Scientist: How does a small protein grip a surface crowded with negative charge? This site, on a DUF305 domain-containing protein from Actinomycetes, is mostly helical, with many carboxylates and a few methionines and other nonpolar residues.

The target sequence is: MNARRLTLPTITLPTLTLATLLIAGCATETDGHDAGHPESSSAPTSAGTTSTATEDAGAEAHNDADVAFAQGMVPHHAQAVEMADLVLAHDGSTLTDLAEQVKAAQQPEIDQLTEWLTAWGEEVPEGGGEHAAHGSEGMMSAEDMASLEAAQGEEFDLMWLEMMIEHHEGAIAMAQDEVDAGEHPDAVAMAEQIVSTQEAEVEAMRGMIADLEG

The starting minibinder, 71 residues long, is: QYLLAFSPDRLPRLRKRILKAGVKGADRAYNPLAYYYRKAGRSDSPAARRALRFLRELDREVRERAREQRQ

Structure prediction before any mutation:
């Protein structure tokens, strides 16, 4: 067995898991010392329900781009978890390890984004996907999800990979907007990790498509 | 919008999968053409228009083969 036959160390997508660990890595505790961008002029100053007034310094500066990123990414990630659950429920899929990695990476990010929105006094989107339809490039429609759920065998795996690549490219675009315009240091750091990690995942999934069609 | 499923080097395999699934899928809930039509129809790019032409020809071929199998 040569190293080329180990082209299936797909079980070791350490770049994928590494990125999730970096996001959990202590929130990057980059204090909000440097926000200075003029775009913050329209930021709603804490809608007056930071019930921990002494913790206002802990709420860190943020702007409308940070809010849009978090509000868009919560339902976006929730749909990725939903797609991963379809793999885990689907007998015979070859994507089980990847689906587990996607869930493990994205659920903690949902939790963190939700915590930020709550701390900022902003709405947290509910129901994972319906309310974010406007800003969510690459998200699957209900008809797309039904088509995926009904697919079988190799067709299911190929369709899932194609959908997840498109879904990731939407996340990368949203995350790049946050990198470019966000002011909250930890949210910007998460967005940087999303870009890097999900670009690597897209390349891995392209390789998996090639292997399946092989 | 660039459509991964319709990359030129993948079209022969995609055609084969759809012909196989579409001809035998008369008693299935899944219709692979419906999904791919939705993907190709989301934009008006040159790539999307090429994908739609490919799908229309393929759709006709699926129906023709399904009819031939029943005769």
């Amino acid at each position: 067995m040569n190293a080329r036959r180990l082209t299936l160390p797909t079980i070791t997508l350490p770049t994928l898991t590494l990125a999730t660990l970096l996001i959990a890595g202590c929130a990057t505790e980059t204090d909000g010392h440097d926000a200075g961008h003029p775009e913050s002029s329209s930021a709603p100053t804490s809608a007056g329900t930071t019930s921990t007034a002494t913790e206002d310094a802990g709420a860190e500066a943020h702007n409308d781009a940070d809010v849009a990123f978090a509000q868009g990414m919560v339902p976006h990630h929730a749909q990725a978890v939903e797609m991963a659950d379809l793999v885990l429920a689907h007998d015979g899929s070859t994507l089980t390890d990847l689906a587990e990695q996607v869930k493990a990476a994205q659920q903690p990010e949902i939790d963190q984004l939700t915590e930020w929105l709550t701390a900022w006094g902003e709405e947290v989107p509910e129901g994972g996907g319906e309310h974010a339809a406007h800003g969510s490039e690459g998200m699957m429609s209900a008809e797309d999800m039904a088509s995926l759920e009904a697919a079988q065998g190799e067709e299911f795996d190929l369709m899932w990979l194609e959908m997840m690549i498109e879904h990731h490219e939407g996340a990368i675009a949203m995350a790049q907007d946050e990198v470019d315009a966000g002011e909250h240091p930890d949210a910007v750091a998460m967005a940087e990790q999303i870009v890097s990690t999900q670009e690597a995942e897209v390349e891995a999934m392209r390789g998996m498509i090639a292997d399946l069609e092989g | 919008q660039y459509l991964l499923a319709f990359s030129p080097d993948r079209l022969p395999r995609l055609r084969k999968r759809i012909l196989k699934a579409g001809v035998k899928g008369a008693d299935r809930a899944y219709n692979p053409l419906a999904y791919y039509y939705r993907k190709a129809g989301r934009s008006d790019s040159p790539a999307a228009r090429r994908a739609l032409r490919f799908l229309r020809e393929l759709d006709r071929e699926v129906r023709e083969r399904a009819r031939e199998q029943r005769q």

Colleague: Carboxylates are costly to pull out of water unless they find new partners, so polar contacts have to be weighed alongside packing. Every structure and outcome we discuss is a prediction, not a measurement.

Scientist: Take R10Y+N31P+A34D. On the binder's first helix, Arg10 forms salt bridges with target Glu162 and Glu213, while Asn31 and Ala34 on its second helix have no steady partners. How does this look for binding?

Colleague: Unremarkable, with predicted binding about unchanged, so the starting design remains the current lead. The pose shifts, Tyr10 hydrogen-bonds to target Glu162, Pro31 meets target Ser147 and Ala150, and Asp34 grazes that serine. Gains and losses could be cancelling.

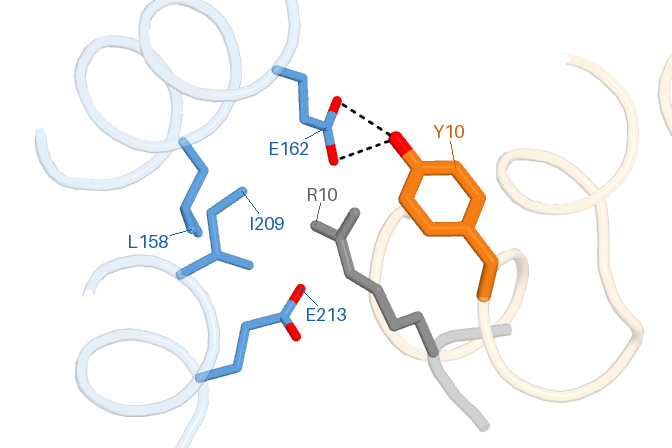
R10Y near target Glu162 and Glu213, with the old side chain gray, the new one orange and target residues blue. Dashes in these pictures mark polar contacts in a single prediction; the text follows the consensus of the predictions, so the two can differ.

Scientist: On the binder's second helix, Tyr35 rests against target Asp144, Ser147, Met159 and Met163, Tyr36 brushes target Glu155 and Glu162, and Lys39 pairs with target Glu166. What's the binding outcome of Y35T+Y36R+K39D?

Colleague: A large predicted reduction, with no reliable placement of the binder. Threonine probably cannot cover the methionines as a ring does, and Asp39 would face a like charge, but the effects can't be separated.

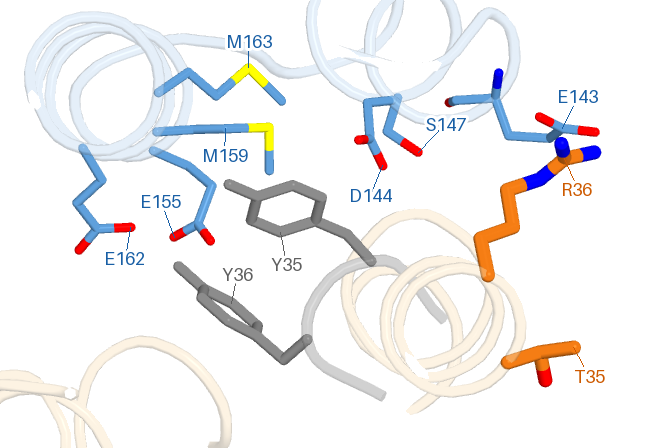
Y35T and Y36R laid onto the earlier pose, near target Asp144, Met159, Glu162 and Met163.

Scientist: What does K39S alone do to binding, replacing the lysine that pairs with target Glu166?

Colleague: It sharply weakens predicted binding, and no convincing pose emerges. Serine is short and uncharged, so losing the salt bridge is the likely cause.

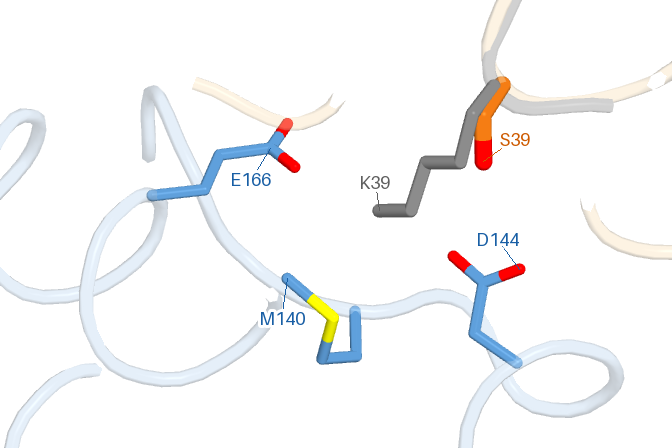
K39S laid onto the earlier pose, with target Met140, Asp144 and Glu166.

Scientist: Binder Arg38 pairs with target Asp144 and hydrogen-bonds to target Ser147 and the Glu143 backbone. A helical turn along, Arg42 pairs with target Glu166. Could R38N+R42H boost binding?

Colleague: No, it is expected to reduce binding greatly, and the pose becomes uncertain. Both replacements are shorter and largely uncharged, which probably leaves those carboxylates poorly partnered.

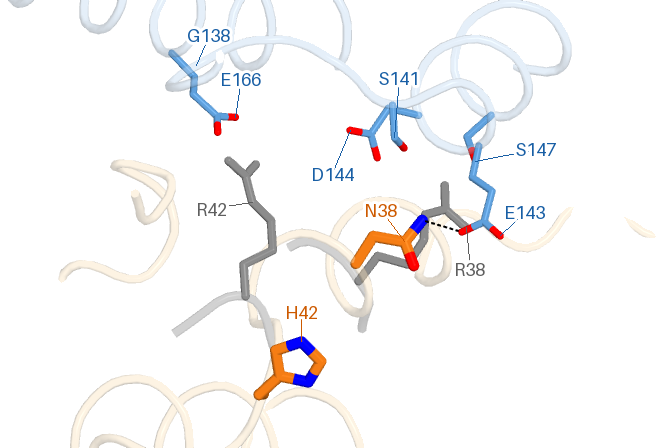
R38N and R42H near target Glu143, Asp144, Ser147 and Glu166.

Scientist: Gly22 and Lys24, in the binder's first helix, make no steady target contact. Would you classify G22A+K24L as affinity-enhancing, affinity-reducing or neutral?

Colleague: Affinity-enhancing in the prediction, and it becomes the current lead. Neither new residue engages the target, though binder Asn31 gains a hydrogen bond to the target's Ser147 backbone and binder Tyr30 leaves target Ala150 and Ala151. The contacts don't clearly explain the gain; a steadier helix is one possibility.

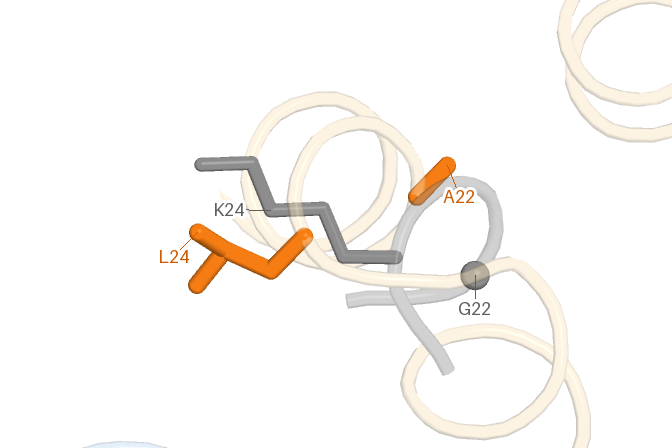
G22A and K24L, with the old binder laid onto the new pose and no target residue close enough to draw.

Scientist: In the binder's opening loop, Leu4 lies against target Ile165 and Ala5 skims target Glu162. How does L4N+A5G look?

Colleague: Poor; modelled binding deteriorates. Asn4 hydrogen-bonds to target Glu169 and touches target Arg206, but that may not repay the lost nonpolar contact and glycine's added flexibility.

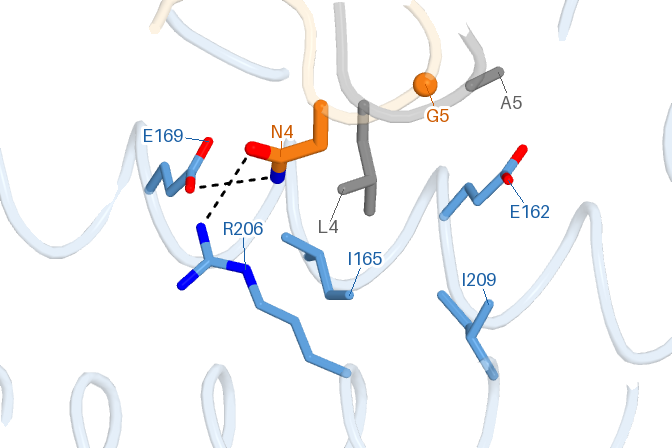
L4N and A5G near target Glu162, Ile165, Glu169 and Arg206.

Scientist: What's the outcome of R10Y by itself, giving up that arginine's bridges to target Glu162 and Glu213?

Colleague: A predicted improvement, so it joins the current lead. Tyr10 lies against target Glu162 and hydrogen-bonds to it, while binder Arg13 and Arg17 gain bridges to target Glu213 and Glu162, respectively. Some contacts elsewhere lapse, but the neighboring arginines seem to take over the charge pairing while the ring adds packing.

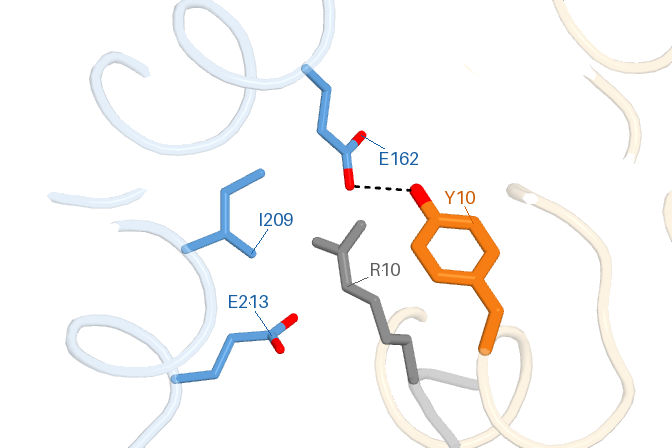
R10Y beside target Glu162, Ile209 and Glu213.

Scientist: Binder Arg13 now leans on target Glu213 and forms a salt bridge with it. What does R13H do?

Colleague: It weakens computed binding severely. His13 hardly reaches that glutamate. Although binder Tyr10 and Arg17 add contacts there, they apparently cannot replace a long, positive side chain at position 13.

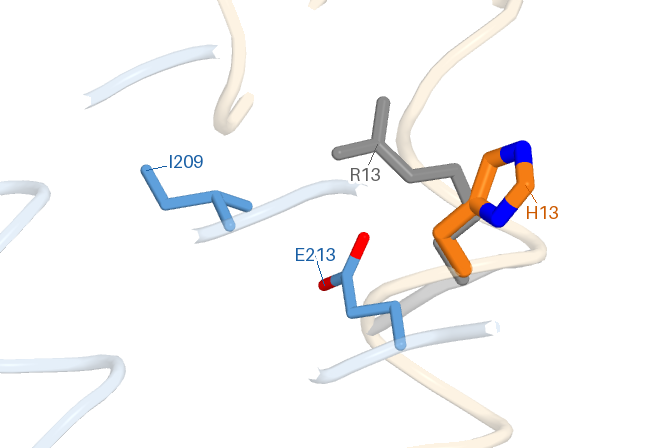
R13H beside target Ile209 and Glu213.

Scientist: In the current lead, Ala21 touches target Glu155, Asn31 bonds to the target's Ser147 backbone, and Lys39 only grazes target Glu162 and Glu166. Could A21L+N31H+K39Q boost binding?

Colleague: No, a steep drop is predicted, without a trustworthy pose. Larger residues at 21 and 31 may crowd the interface, and position 39 loses its charge again, but no single change can be blamed.

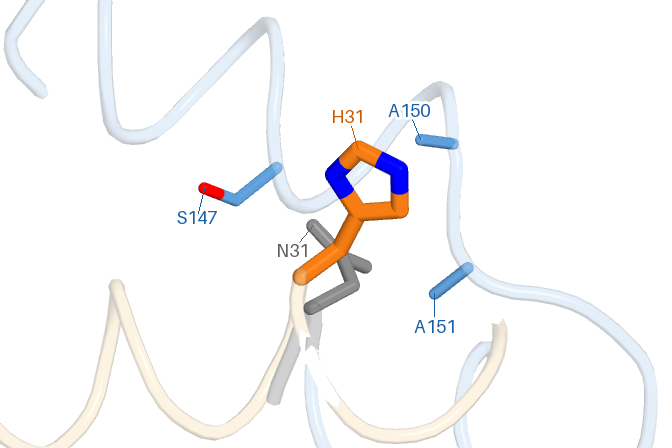
N31H near target Ser147, Ala150 and Ala151.

Scientist: How would you classify Y10M+R13H+K39R? It replaces the tyrosine bonded to target Glu162, the arginine paired with target Glu213, and that loosely engaged lysine.

Colleague: Strongly affinity-reducing, as modelled. The binder shifts, Met10 and His13 both contact target Glu213, and Arg39 bridges to target Glu166. R13H was damaging alone, so it is a plausible cause that the new bridge fails to offset.

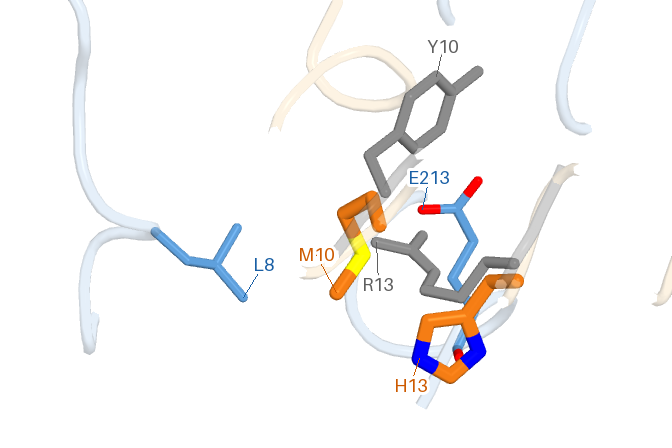
R13H and Y10M with target Leu8 and Glu213, the old binder laid onto the new pose.

Scientist: Binder Tyr10 bonds to target Glu162, Ala21 touches target Glu155, and Tyr35 covers target Asp144, Met159 and Met163. How does Y10F+A21I+Y35E look?

Colleague: Very poor; predicted binding falls a long way and no dependable pose is found. Glutamate at 35 would put negative charge beside an aspartate and nonpolar methionines. The missing hydroxyl at 10 and extra bulk at 21 may also contribute.

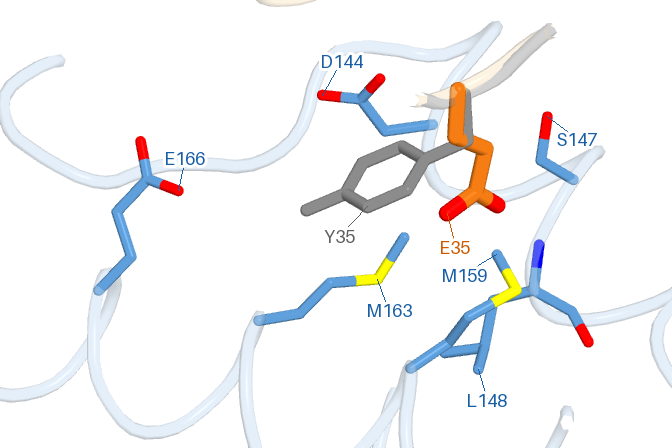
Y35E laid onto the earlier pose, near target Asp144, Met159, Met163 and Glu166.

Scientist: What's the outcome of A22G+N31T+A34D? Of these binder residues, only Asn31 has a steady partner, target Ser147.

Colleague: A large computed reduction. The pose moves, Thr31 holds no lasting contact, and Asp34 merely brushes the serine. Restoring glycine may loosen the first helix, and another carboxylate may be unwelcome on this acidic surface.

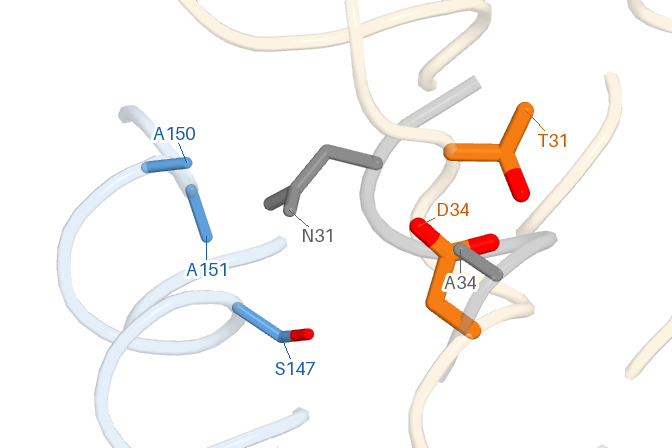
N31T and A34D near target Ser147, Ala150 and Ala151.

Scientist: In the current lead, Arg42 pairs with target Asp144. What does R42I do to binding?

Colleague: It greatly weakens predicted binding. Ile42 finds no steady partner, the binder shifts, and its Arg28 and Asn31 lose contacts with target Gln152 and Ser147. This suggests the arginine helps hold the whole second helix in position.

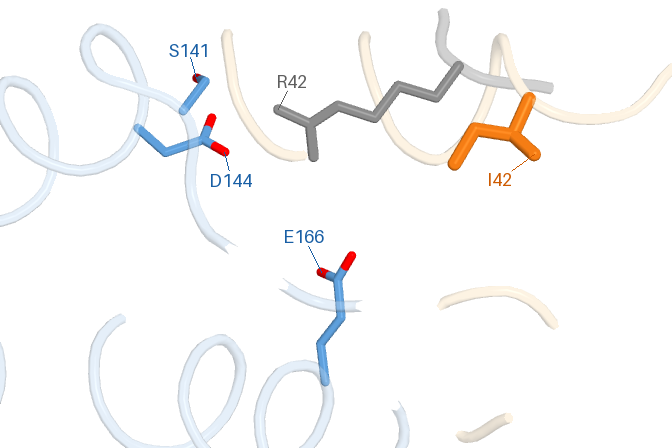
R42I near target Ser141, Asp144 and Glu166.

Scientist: Could A5D+N31P+Y37L boost binding? Binder Ala5 and Tyr37 have no steady target contacts, while Asn31 still bonds to the target's Ser147 backbone.

Colleague: Yes, it is predicted to, and all three changes enter the current lead. Pro31 nestles against target Ala150 and Ala151, and binder Pro32 gains contact with target Met159. A compact, rigid ring plausibly suits those alanines. Still, the changes came together, and Pro31 also appeared in the neutral variant containing A34D.

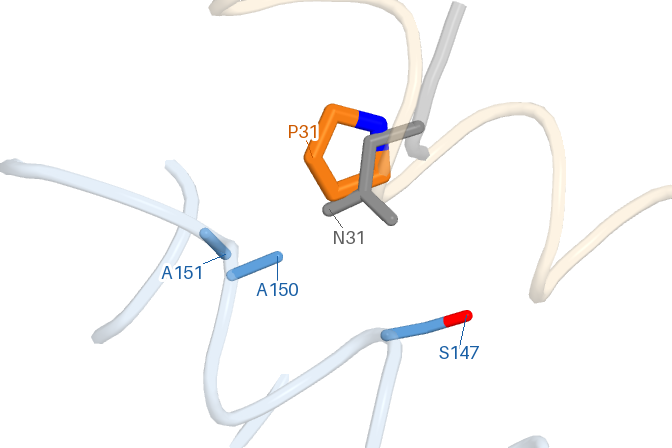
N31P beside target Ser147, Ala150 and Ala151.

Scientist: Neither Pro12 in the binder's first helix nor Asp59 in its third engages the target. How would you classify P12A+D59E?

Colleague: Neutral by prediction, so it isn't kept. Both positions stay out of the interface, and a new contact between binder Tyr2 and target Arg206 brings no evident benefit.

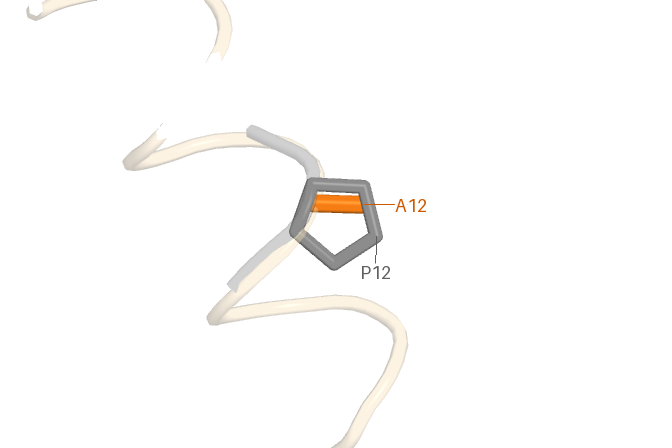
P12A, with no target residue close enough to draw.

Scientist: Binder Lys20 now pairs with target Glu154, Tyr36 hydrogen-bonds to target Glu162, and Arg42 holds target Ser141 and Asp144. How does K20I+Y36F+R42K look?

Colleague: Very poor; modelled binding deteriorates markedly. In a shifted pose, Ile20 and Lys42 lack steady partners, Phe36 settles against target Glu155 and Met159, and binder Arg17 trades its bridges for one to target Glu154. Keeping just the ring at 36 or the charge at 42 may be insufficient, though neither change is isolated.

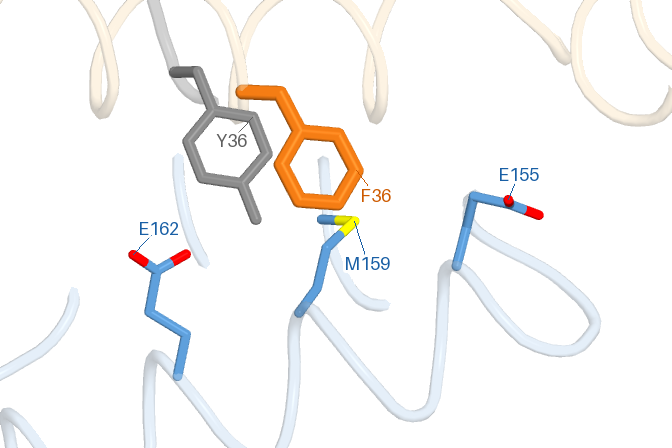
Y36F near target Glu155, Met159 and Glu162.

Scientist: What's the outcome of L3D+Y36W? Leu3 in the binder's loop only skims target Glu162, the residue that binder Tyr36 bonds to.

Colleague: A predicted reduction. Asp3 makes no steady contact, and Trp36 rests against the glutamate without the hydrogen bond. Losing that bond or adding negative charge could each explain it.

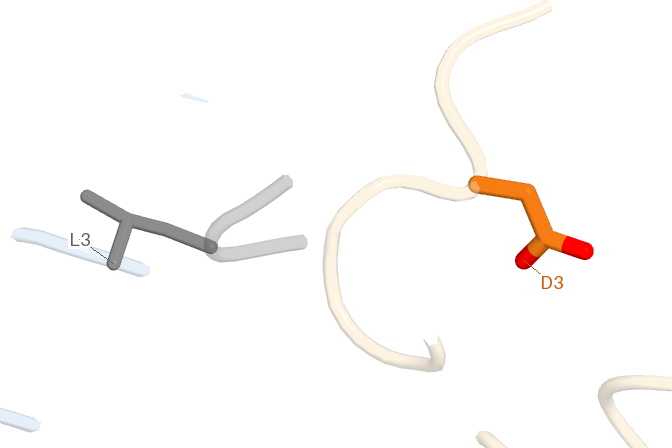
L3D, with the old binder laid onto the new pose and no target residue close enough to draw.

Scientist: What does Y36T alone do, replacing that same partner of target Glu162?

Colleague: It weakens predicted binding drastically, leaving the pose unresolved. Threonine has a hydroxyl but probably lacks the reach. Alongside the phenylalanine and tryptophan variants, this suggests the position benefits from both ring and hydroxyl.

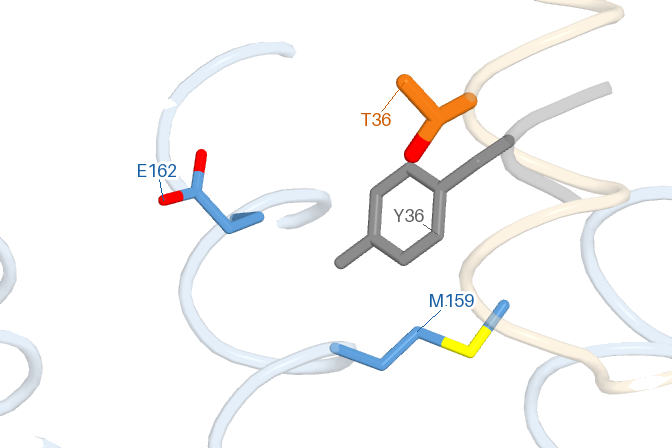
Y36T near target Met159 and Glu162.

Scientist: Which design comes out best overall?

Colleague: The one carrying A5D+R10Y+G22A+K24L+N31P+Y37L. It is predicted to bind far better than the start, with a confidently modelled interface.

Its sequence is: QYLLDFSPDYLPRLRKRILKAAVLGADRAYPPLAYYLRKAGRSDSPAARRALRFLRELDREVRERAREQRQ

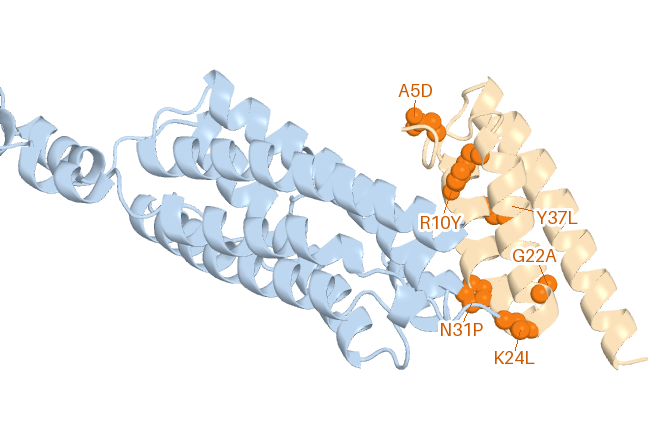
The whole final complex, with the target pale blue, the binder pale orange and side chains that differ from the start as orange spheres.

Scientist: So what does this target want from a binder?

Colleague: The predictions favor two helices that offer long, positive side chains to its carboxylates. On the first, Arg13 pairs with target Glu213, Arg17 with target Glu162 and Glu213, and Lys20 with target Glu154. On the second, Arg28 pairs with target Glu155, Arg38 and Arg42 with target Asp144, and Lys39 with target Glu166. Single changes support binder positions 13, 39 and 42 most directly.

They also favor rings among those charges: tyrosines at 10 and 36 to hydrogen-bond with target Glu162, Tyr35 over target Met159 and Met163, and prolines at 31 and 32 against the target's alanines and Met159. Ala22 and Leu24 appear to help as a pair without contacting the target.

They argue against shortening or neutralizing the charged anchors, although tyrosine does better than arginine at 10, where neighbors can take over the pairing. They also disfavor shrinking Tyr36 and, on the weaker evidence of combined changes, removing the ring at 35 or placing acidic residues at 34, 35 or 39.